User: The target is a GIY-YIG domain-containing protein from a viral metagenome.

Target sequence: MEGPWYCYILRNKNPQYAHLTYNGSTNSPKRRLRQHNEEISGGARYTHGRGGGWEIYALVTGFPDHKNALSCEWRIKHTLGQPGKRPPHHCGMRGRIIGLGEVLKLDRWTKQCAMANKDMNLTLYLAHDVVGLIDVETLPANIDMFAGIPEF

Starting antibody Fv, numbered sequentially along each chain: VH: QVQLVQSGAEMKKPGSSVKVSCKASGGSSSNIVVDWVRQAPGQGLEWMGGILDAVGLTKYAEKFQGRLTITADRATNTAYMELSSLRFEDTAIYYCARPNQKGVSPYAFEYWGQGTLVTVSS VL: DIVMTQSPLSLPVTPGEPASISCRSNQSLLNSNGVNLLNWYLQRPGQSPQVLIYFASNRAPGVPDRFSGSGSGTDFTLKISRVEAEDVGVYYCMQDRNGLATFGPGTKVDIK

Predicted complex (target, then binder):
Amino acid sequence: MEGPWYCYILRNKNPQYAHLTYNGSTNSPKRRLRQHNEEISGGARYTHGRGGGWEIYALVTGFPDHKNALSCEWRIKHTLGQPGKRPPHHCGMRGRIIGLGEVLKLDRWTKQCAMANKDMNLTLYLAHDVVGLIDVETLPANIDMFAGIPEF
Amino acid sequence: QVQLVQSGAEMKKPGSSVKVSCKASGGSSSNIVVDWVRQAPGQGLEWMGGILDAVGLTKYAEKFQGRLTITADRATNTAYMELSSLRFEDTAIYYCARPNQKGVSPYAFEYWGQGTLVTVSS
Amino acid sequence: DIVMTQSPLSLPVTPGEPASISCRSNQSLLNSNGVNLLNWYLQRPGQSPQVLIYFASNRAPGVPDRFSGSGSGTDFTLKISRVEAEDVGVYYCMQDRNGLATFGPGTKVDIK
Repeated sequence: MEGPWYCYILRNKNPQYAHLTYNGSTNSPKRRLRQHNEEISGGARYTHGRGGGWEIYALVTGFPDHKNALSCEWRIKHTLGQPGKRPPHHCGMRGRIIGLGEVLKLDRWTKQCAMANKDMNLTLYLAHDVVGLIDVETLPANIDMFAGIPEF
Repeated sequence: QVQLVQSGAEMKKPGSSVKVSCKASGGSSSNIVVDWVRQAPGQGLEWMGGILDAVGLTKYAEKFQGRLTITADRATNTAYMELSSLRFEDTAIYYCARPNQKGVSPYAFEYWGQGTLVTVSS
Repeated sequence: DIVMTQSPLSLPVTPGEPASISCRSNQSLLNSNGVNLLNWYLQRPGQSPQVLIYFASNRAPGVPDRFSGSGSGTDFTLKISRVEAEDVGVYYCMQDRNGLATFGPGTKVDIK
């Protein structure tokens, strides 16, 4: 019931959907992934109808509360800090990780956030094949980074 | 520079329990990622289990299931292991270890405690 | 469960010469993302272990480039291109597939 809050990015293992990504937040990554894969009800319209195949390939945690996680989720979706499309280099399976790296360098997810990001203890998990897309030396000192998505 | 300091040596009788602490200092992160590795006299390294506190996950080698409990206290930046129902063959040096917070692999243990000798004898 | 073996178990070396240590797993350590989850450690006499290599071939920070790892799947090799006196100790491979680690039995490297 209670647990840490997570921001995640999905990719699809099916080659016909390999260009698609989706990001969200949750307190239960295992259950949320099952929803996206239509193993149980409650997924998202974007991820529906793809025959499953979704996997988490980026996961962030360490948020002080749900509101902060929602702000980060929004900023992952809108890497320039404004509604609308991400720039092309922040799109696609690889581009989403590059954009995430830029989001994680921000002082705050949005101007409305009450807490500066440097005052959190954040952890980033990346799938092994994309870990090289974020230069670990460029991440703020308060962010841990590991390869491999935890198995919940 | 991260430093892991473990609690002192223990003399224990068979059937009792031991609790070993591992306190981290000198790092910039308060997240606890700690694995426990033991080494019996003249023997090799044996992984026992570990904790990823940020995601609430604890893992144990099958051999230690039911006897080993790994916990963390973020407020003191300390991890603990408790091994119960001690046997003579549990005599070993017990190490805590952790990865660099930016080392990428959580199993690339860059930082090790000094080791805690636990002796189990009658 | 994953069983790790190493050969040789004892390796006398001459300083300045190359050395090679083999590690074998009874199951593939290559994960679905194309990464081999195999690590190498050195324990020098009287010291805590030290990581040398992770993901089969990546040197940990501060590890000299005379150490290199290679291999994939079930067969892995650690090479020391030119052995130095400080390289004496016991070398362990360790798998971490599925988050449950297993060390190999170790290879003791001594100066002849």

All binding outcomes and structures here are computed predictions rather than measurements.

How does VH L52F fare?

Reply: It ranks far worse than the starting sequence. L52, in CDR-H2, only grazes target Y125, and the mutant has no reliable predicted pose. The rigid aromatic ring may not fit there.

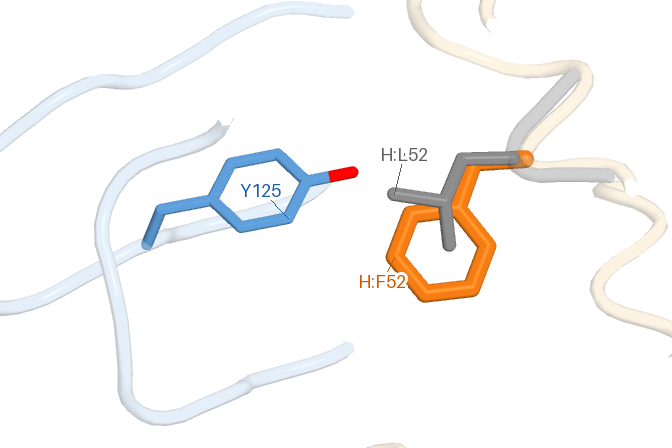
VH L52F beside target Y125, with the old side chain gray, the new one orange and target residues blue. In every panel, a dashed line is a polar contact in that particular model; the description keeps to bonds found in a majority of the models.

User: What about VH S105N?

Reply: This mutant also ranks far worse. S105, in CDR-H3, makes no lasting contact with the target, and the mutant's placement is uncertain, so contacts don't explain the drop.

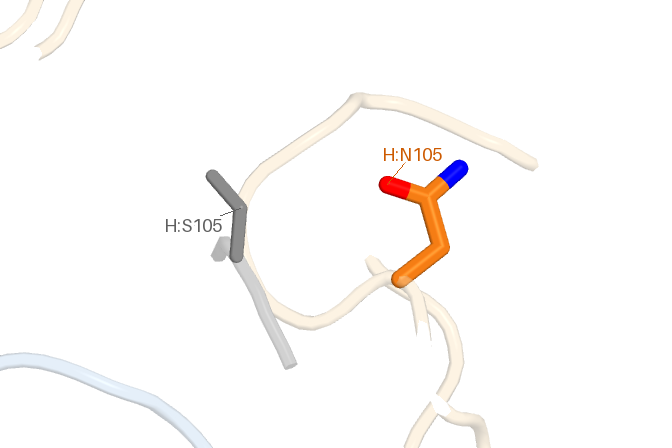
VH S105N overlaid on the parent pose, with no target residue close enough to draw.

User: And VH S29K+R98Y?

Reply: The pair ranks far worse, with no dependable pose. S29 in CDR-H1 hydrogen-bonds to target D144, while R98 in CDR-H3 has no regular target partner. Lysine may be too long to replace that bond, or tyrosine may disturb the loop's base.

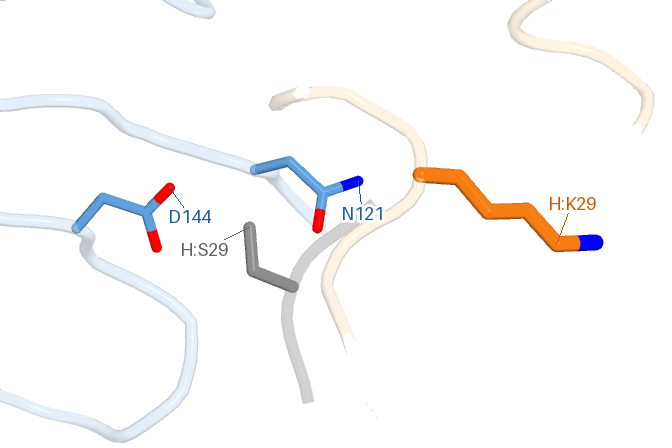
VH S29K overlaid on the parent pose, near target N121 and D144.

User: What happens with VH V33A+L52T+V55S and VL N98T?

Reply: They rank far worse. In the parent sequence, VH V33 rests against target F146, and VH V55 nestles among Y6, Y125, P150 and F152. VH L52 and VL N98 only brush Y125 and E151, respectively. The mutant cannot be placed with confidence. Losing hydrophobic surface, especially at V55, is a plausible cause, but no substitution is isolated.

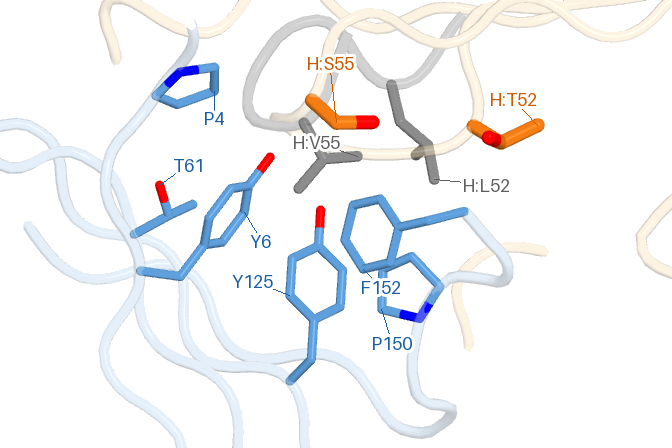
VH V55S+L52T overlaid on the parent pose, among target Y6, Y125, P150 and F152.

User: How about VH V33T+Q101T?

Reply: This one ranks better and becomes the parent sequence. In CDR-H3, Q101 lay against target D144 and hydrogen-bonded to the backbones of A141 and M145. T101 gives up the A141 bond but keeps the others, adding a hydrogen bond to D144 and packing against F146. Threonine's hydroxyl and methyl seem suited to these neighboring acidic and aromatic residues. T33, meanwhile, has less contact with F146 than valine did.

Elsewhere, VH N31 gains a bond to the target N121 backbone, VH A54 meets T123, and VH G103 pairs backbone to backbone with M145. VH K102 loses its bonds to P140 and I143, and VH V104 leaves V131. The credit belongs to the two substitutions together.

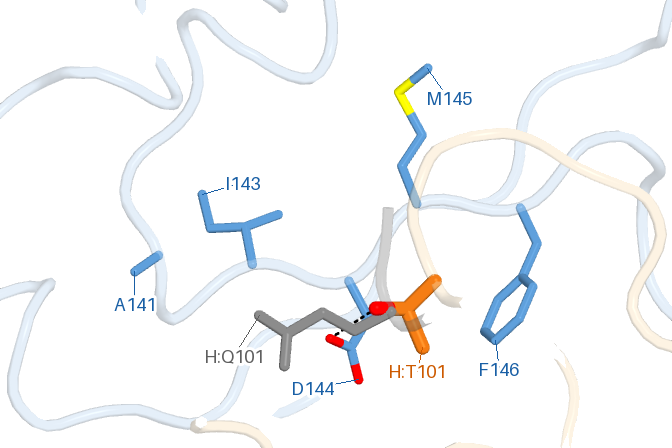
VH Q101T with target A141, D144, M145 and F146.

User: What does VH L57G+P106F do?

Reply: It ranks far worse and yields no trustworthy pose. L57 lies against target F152, and P106 against F146. Glycine removes the first side chain, while phenylalanine adds bulk and drops proline's restraint on CDR-H3. Either could be responsible.

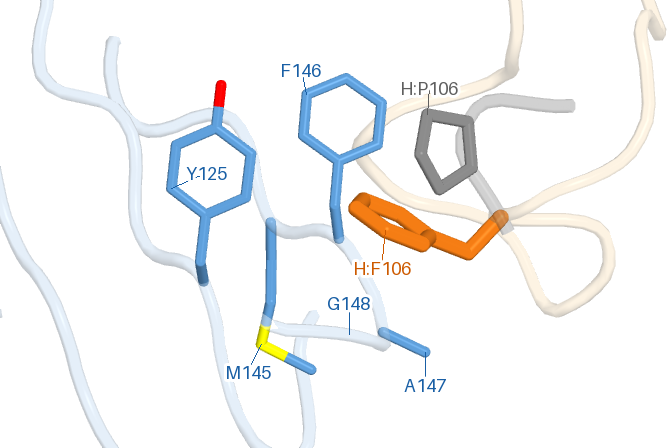
VH P106F overlaid on the parent pose, near target Y125, M145, F146 and A147.

User: And VH A54L+G103S?

Reply: These rank far worse. L54 keeps alanine's contact with target T123 and also reaches T61, but S103 loses the backbone bond to M145 and merely skims V136. The pose shifts, and despite some new contacts, VH V55 loses its backbone bond to target Y6. The larger side chains may push the binder out of register.

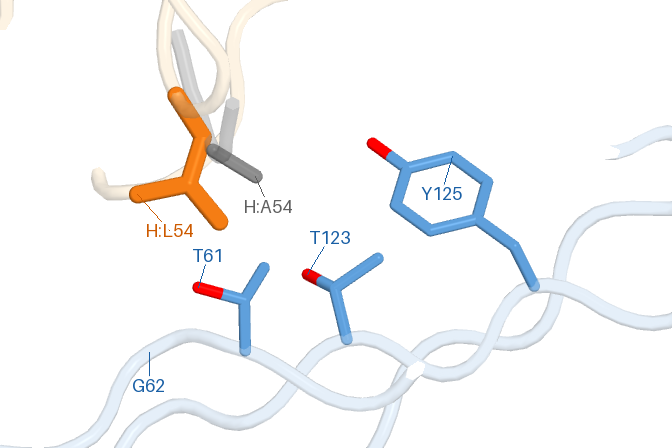
VH A54L with target T61, T123 and Y125.

User: How does VH S29N+G103H compare?

Reply: It ranks worse than the parent sequence. N29 retains the hydrogen bond to target D144, sits against N121 and D144, and adds bonds to the L122 and N142 backbones. H103, however, loses the M145 pairing and hardly reaches V136, and the VH V55 bond to Y6 goes too. These losses may outweigh asparagine's gains.

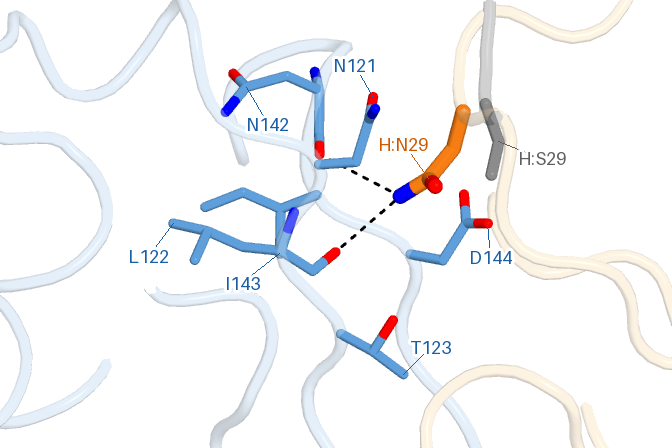
VH S29N with target N121, L122, N142 and D144.

User: What about VH S29R+L52I+G56L+G103W?

Reply: The combination ranks far worse. R29 loses the bond to target D144, and W103 the bond to M145, with neither finding a stable partner. I52 grazes Y125 as leucine did, and L56 leans on P4, which glycine only brushed. VH T101 also loses its hydrogen bonds to D144 and M145, suggesting that CDR-H3 has come loose from this target strand.

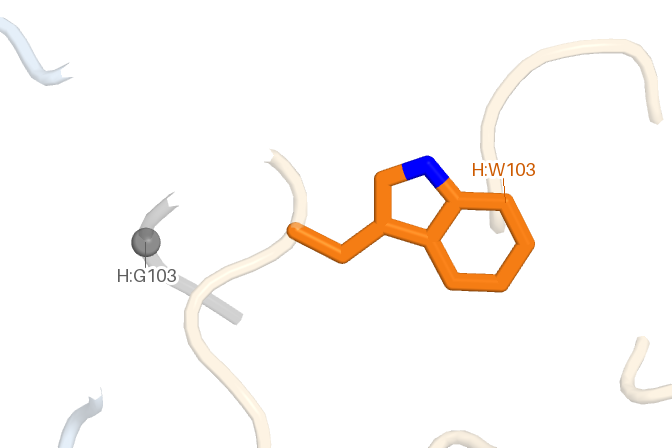
VH G103W with the parent binder overlaid on the new pose and no target residue close enough to draw.

User: And VH K59N?

Reply: That ranks far worse, and the predicted pose is unreliable. K59 in CDR-H2 has only slight contact with target E151. Its positive charge might complement that acid, but so faint a contact explains little.

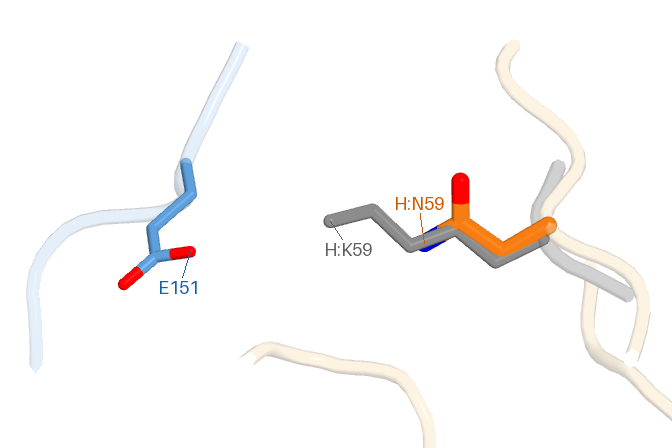
VH K59N overlaid on the parent pose, near target E151.

User: What does VH G103R do alone?

Reply: Alone, it ranks far worse. Arginine loses the backbone bond to target M145 and scarcely meets V136, while the VH N31 bond to N121 and the VH V55 bond to Y6 disappear. Serine, histidine and tryptophan lose the same M145 bond, so the pairing probably depends on glycine's small size or backbone freedom.

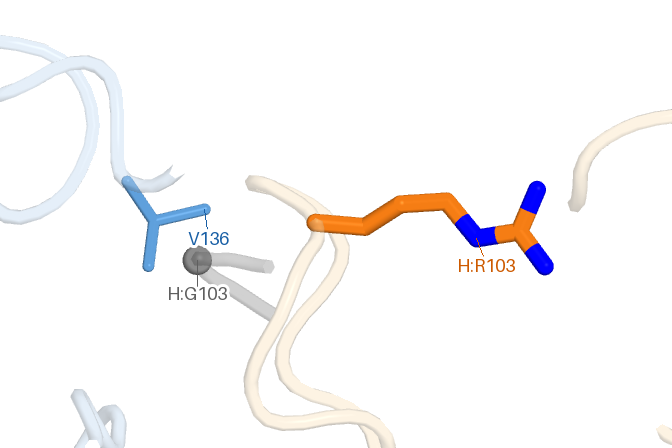
VH G103R near target V136, with the parent binder overlaid on the new pose.

User: How does VH G56D fare?

Reply: It ranks better and is carried forward as the parent sequence. Glycine only brushes target P4, whereas aspartate settles against it. That added contact may help, although no salt bridge appears to justify the charge. Leucine also reaches P4, but in a mutant with other substitutions, so the two can't be compared directly.

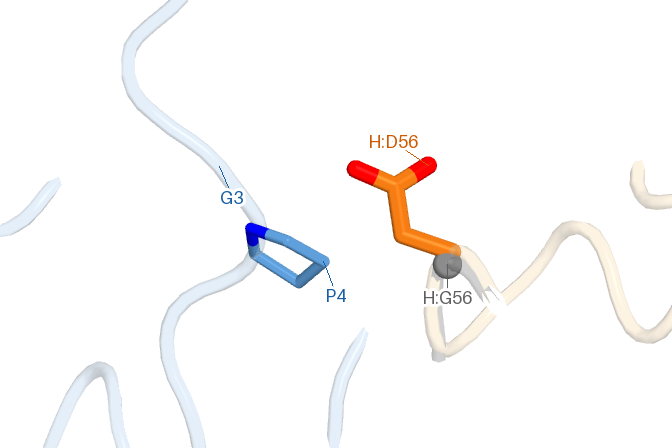
VH G56D beside target G3 and P4.

User: What about VH T101V+G103E?

Reply: This pair ranks far worse. V101 still lies against target D144 and F146, but it has no hydroxyl to bond with D144, and its backbone bond to M145 is gone. E103 loses its own M145 bond and just skims V136, and VH V104 no longer pairs with A147. The loop seems to peel off the strand, though the G103 substitution alone might account for that.

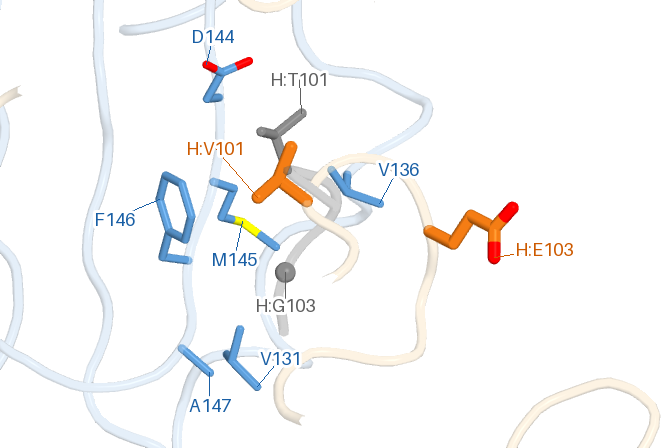
VH T101V+G103E with target V136, D144, M145, F146 and A147.

User: And VH S30L with VL N33K?

Reply: Together they rank worse. VH L30 replaces a hydrogen bond to target N121 with simple packing. In CDR-L1, N33 only grazes target R11 and E55, while K33 lies against E55 without forming a salt bridge. The lost bond could be the cost, as could a positive charge near R11.

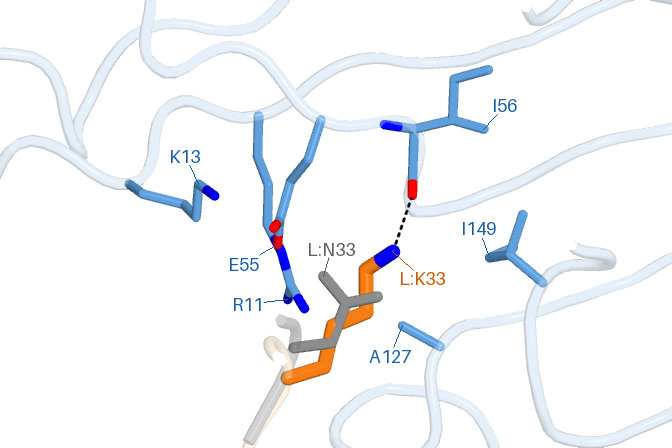
VL N33K with target R11, K13 and E55.

User: What happens with VH L52E+D53T+A108V and VL N33E?

Reply: This mutant ranks better and becomes the parent sequence. VH E52 turns leucine's faint touch on target Y125 into a hydrogen bond. VL E33 goes from marginal contact to a salt bridge with R11, hydrogen bonds to the H128 side chain and backbone, and packing along A127, H128 and D129. It also sits near the like charges of E55 and D129, and VH N31 loses its bonds to N121 and T123.

VH positions 53 and 108 have no persistent target contact before or after. The glutamates are the likeliest contributors, but neither is tested alone.

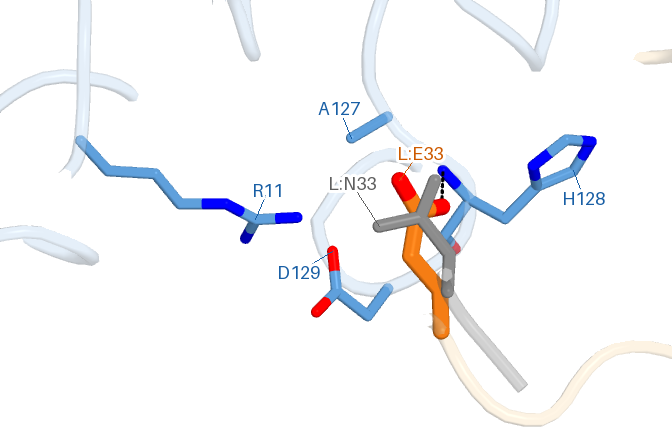
VL N33E with target R11, A127, H128 and D129, with the parent binder overlaid on the new pose.

User: Which design is best overall?

Reply: That last mutant, which ranks far better than the start and has a confidently predicted interface. It carries VH V33T+L52E+D53T+G56D+Q101T+A108V and VL N33E.

Final sequence: VH: QVQLVQSGAEMKKPGSSVKVSCKASGGSSSNITVDWVRQAPGQGLEWMGGIETAVDLTKYAEKFQGRLTITADRATNTAYMELSSLRFEDTAIYYCARPNTKGVSPYVFEYWGQGTLVTVSS VL: DIVMTQSPLSLPVTPGEPASISCRSNQSLLNSEGVNLLNWYLQRPGQSPQVLIYFASNRAPGVPDRFSGSGSGTDFTLKISRVEAEDVGVYYCMQDRNGLATFGPGTKVDIK

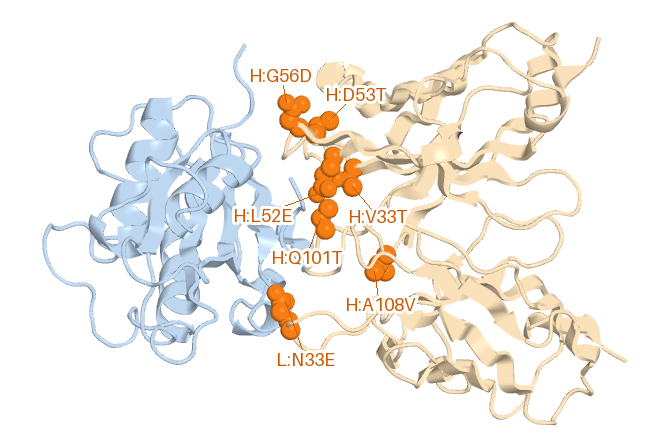
The final complex, with the target pale blue, the binder pale orange and side chains that differ from the start as orange spheres.

User: What does this target want from a binder?

Reply: The predictions favor a CDR-H3 that pairs its backbone with the target strand from D144 to A147. That means glycine at VH 103, V104 opposite A147, and a short hydrogen-bonding side chain such as threonine at VH 101, with P99 and P106 against F146.

In CDR-H2, they favor hydrophobic V55 and L57 against the patch formed by target Y6, Y125, P150 and F152, a hydrogen-bond acceptor at 52 for Y125, and aspartate at 56 beside P4. Small polar residues at VH 29 and 30 serve target D144 and N121. On VL, the best design offers an acid at 33 for target R11 and surrounds H128 with N31, V35, L37 and F55. Of the substitutions retained, only VH G56D is supported on its own.

The predictions argue most consistently against replacing VH G103. They also disfavor VH L52F, S105N and K59N, even though those positions have little or no target contact in the parent sequence. More tentatively, avoid long basic residues at VH 29 and stripping hydrophobic side chains from VH 55 or 57.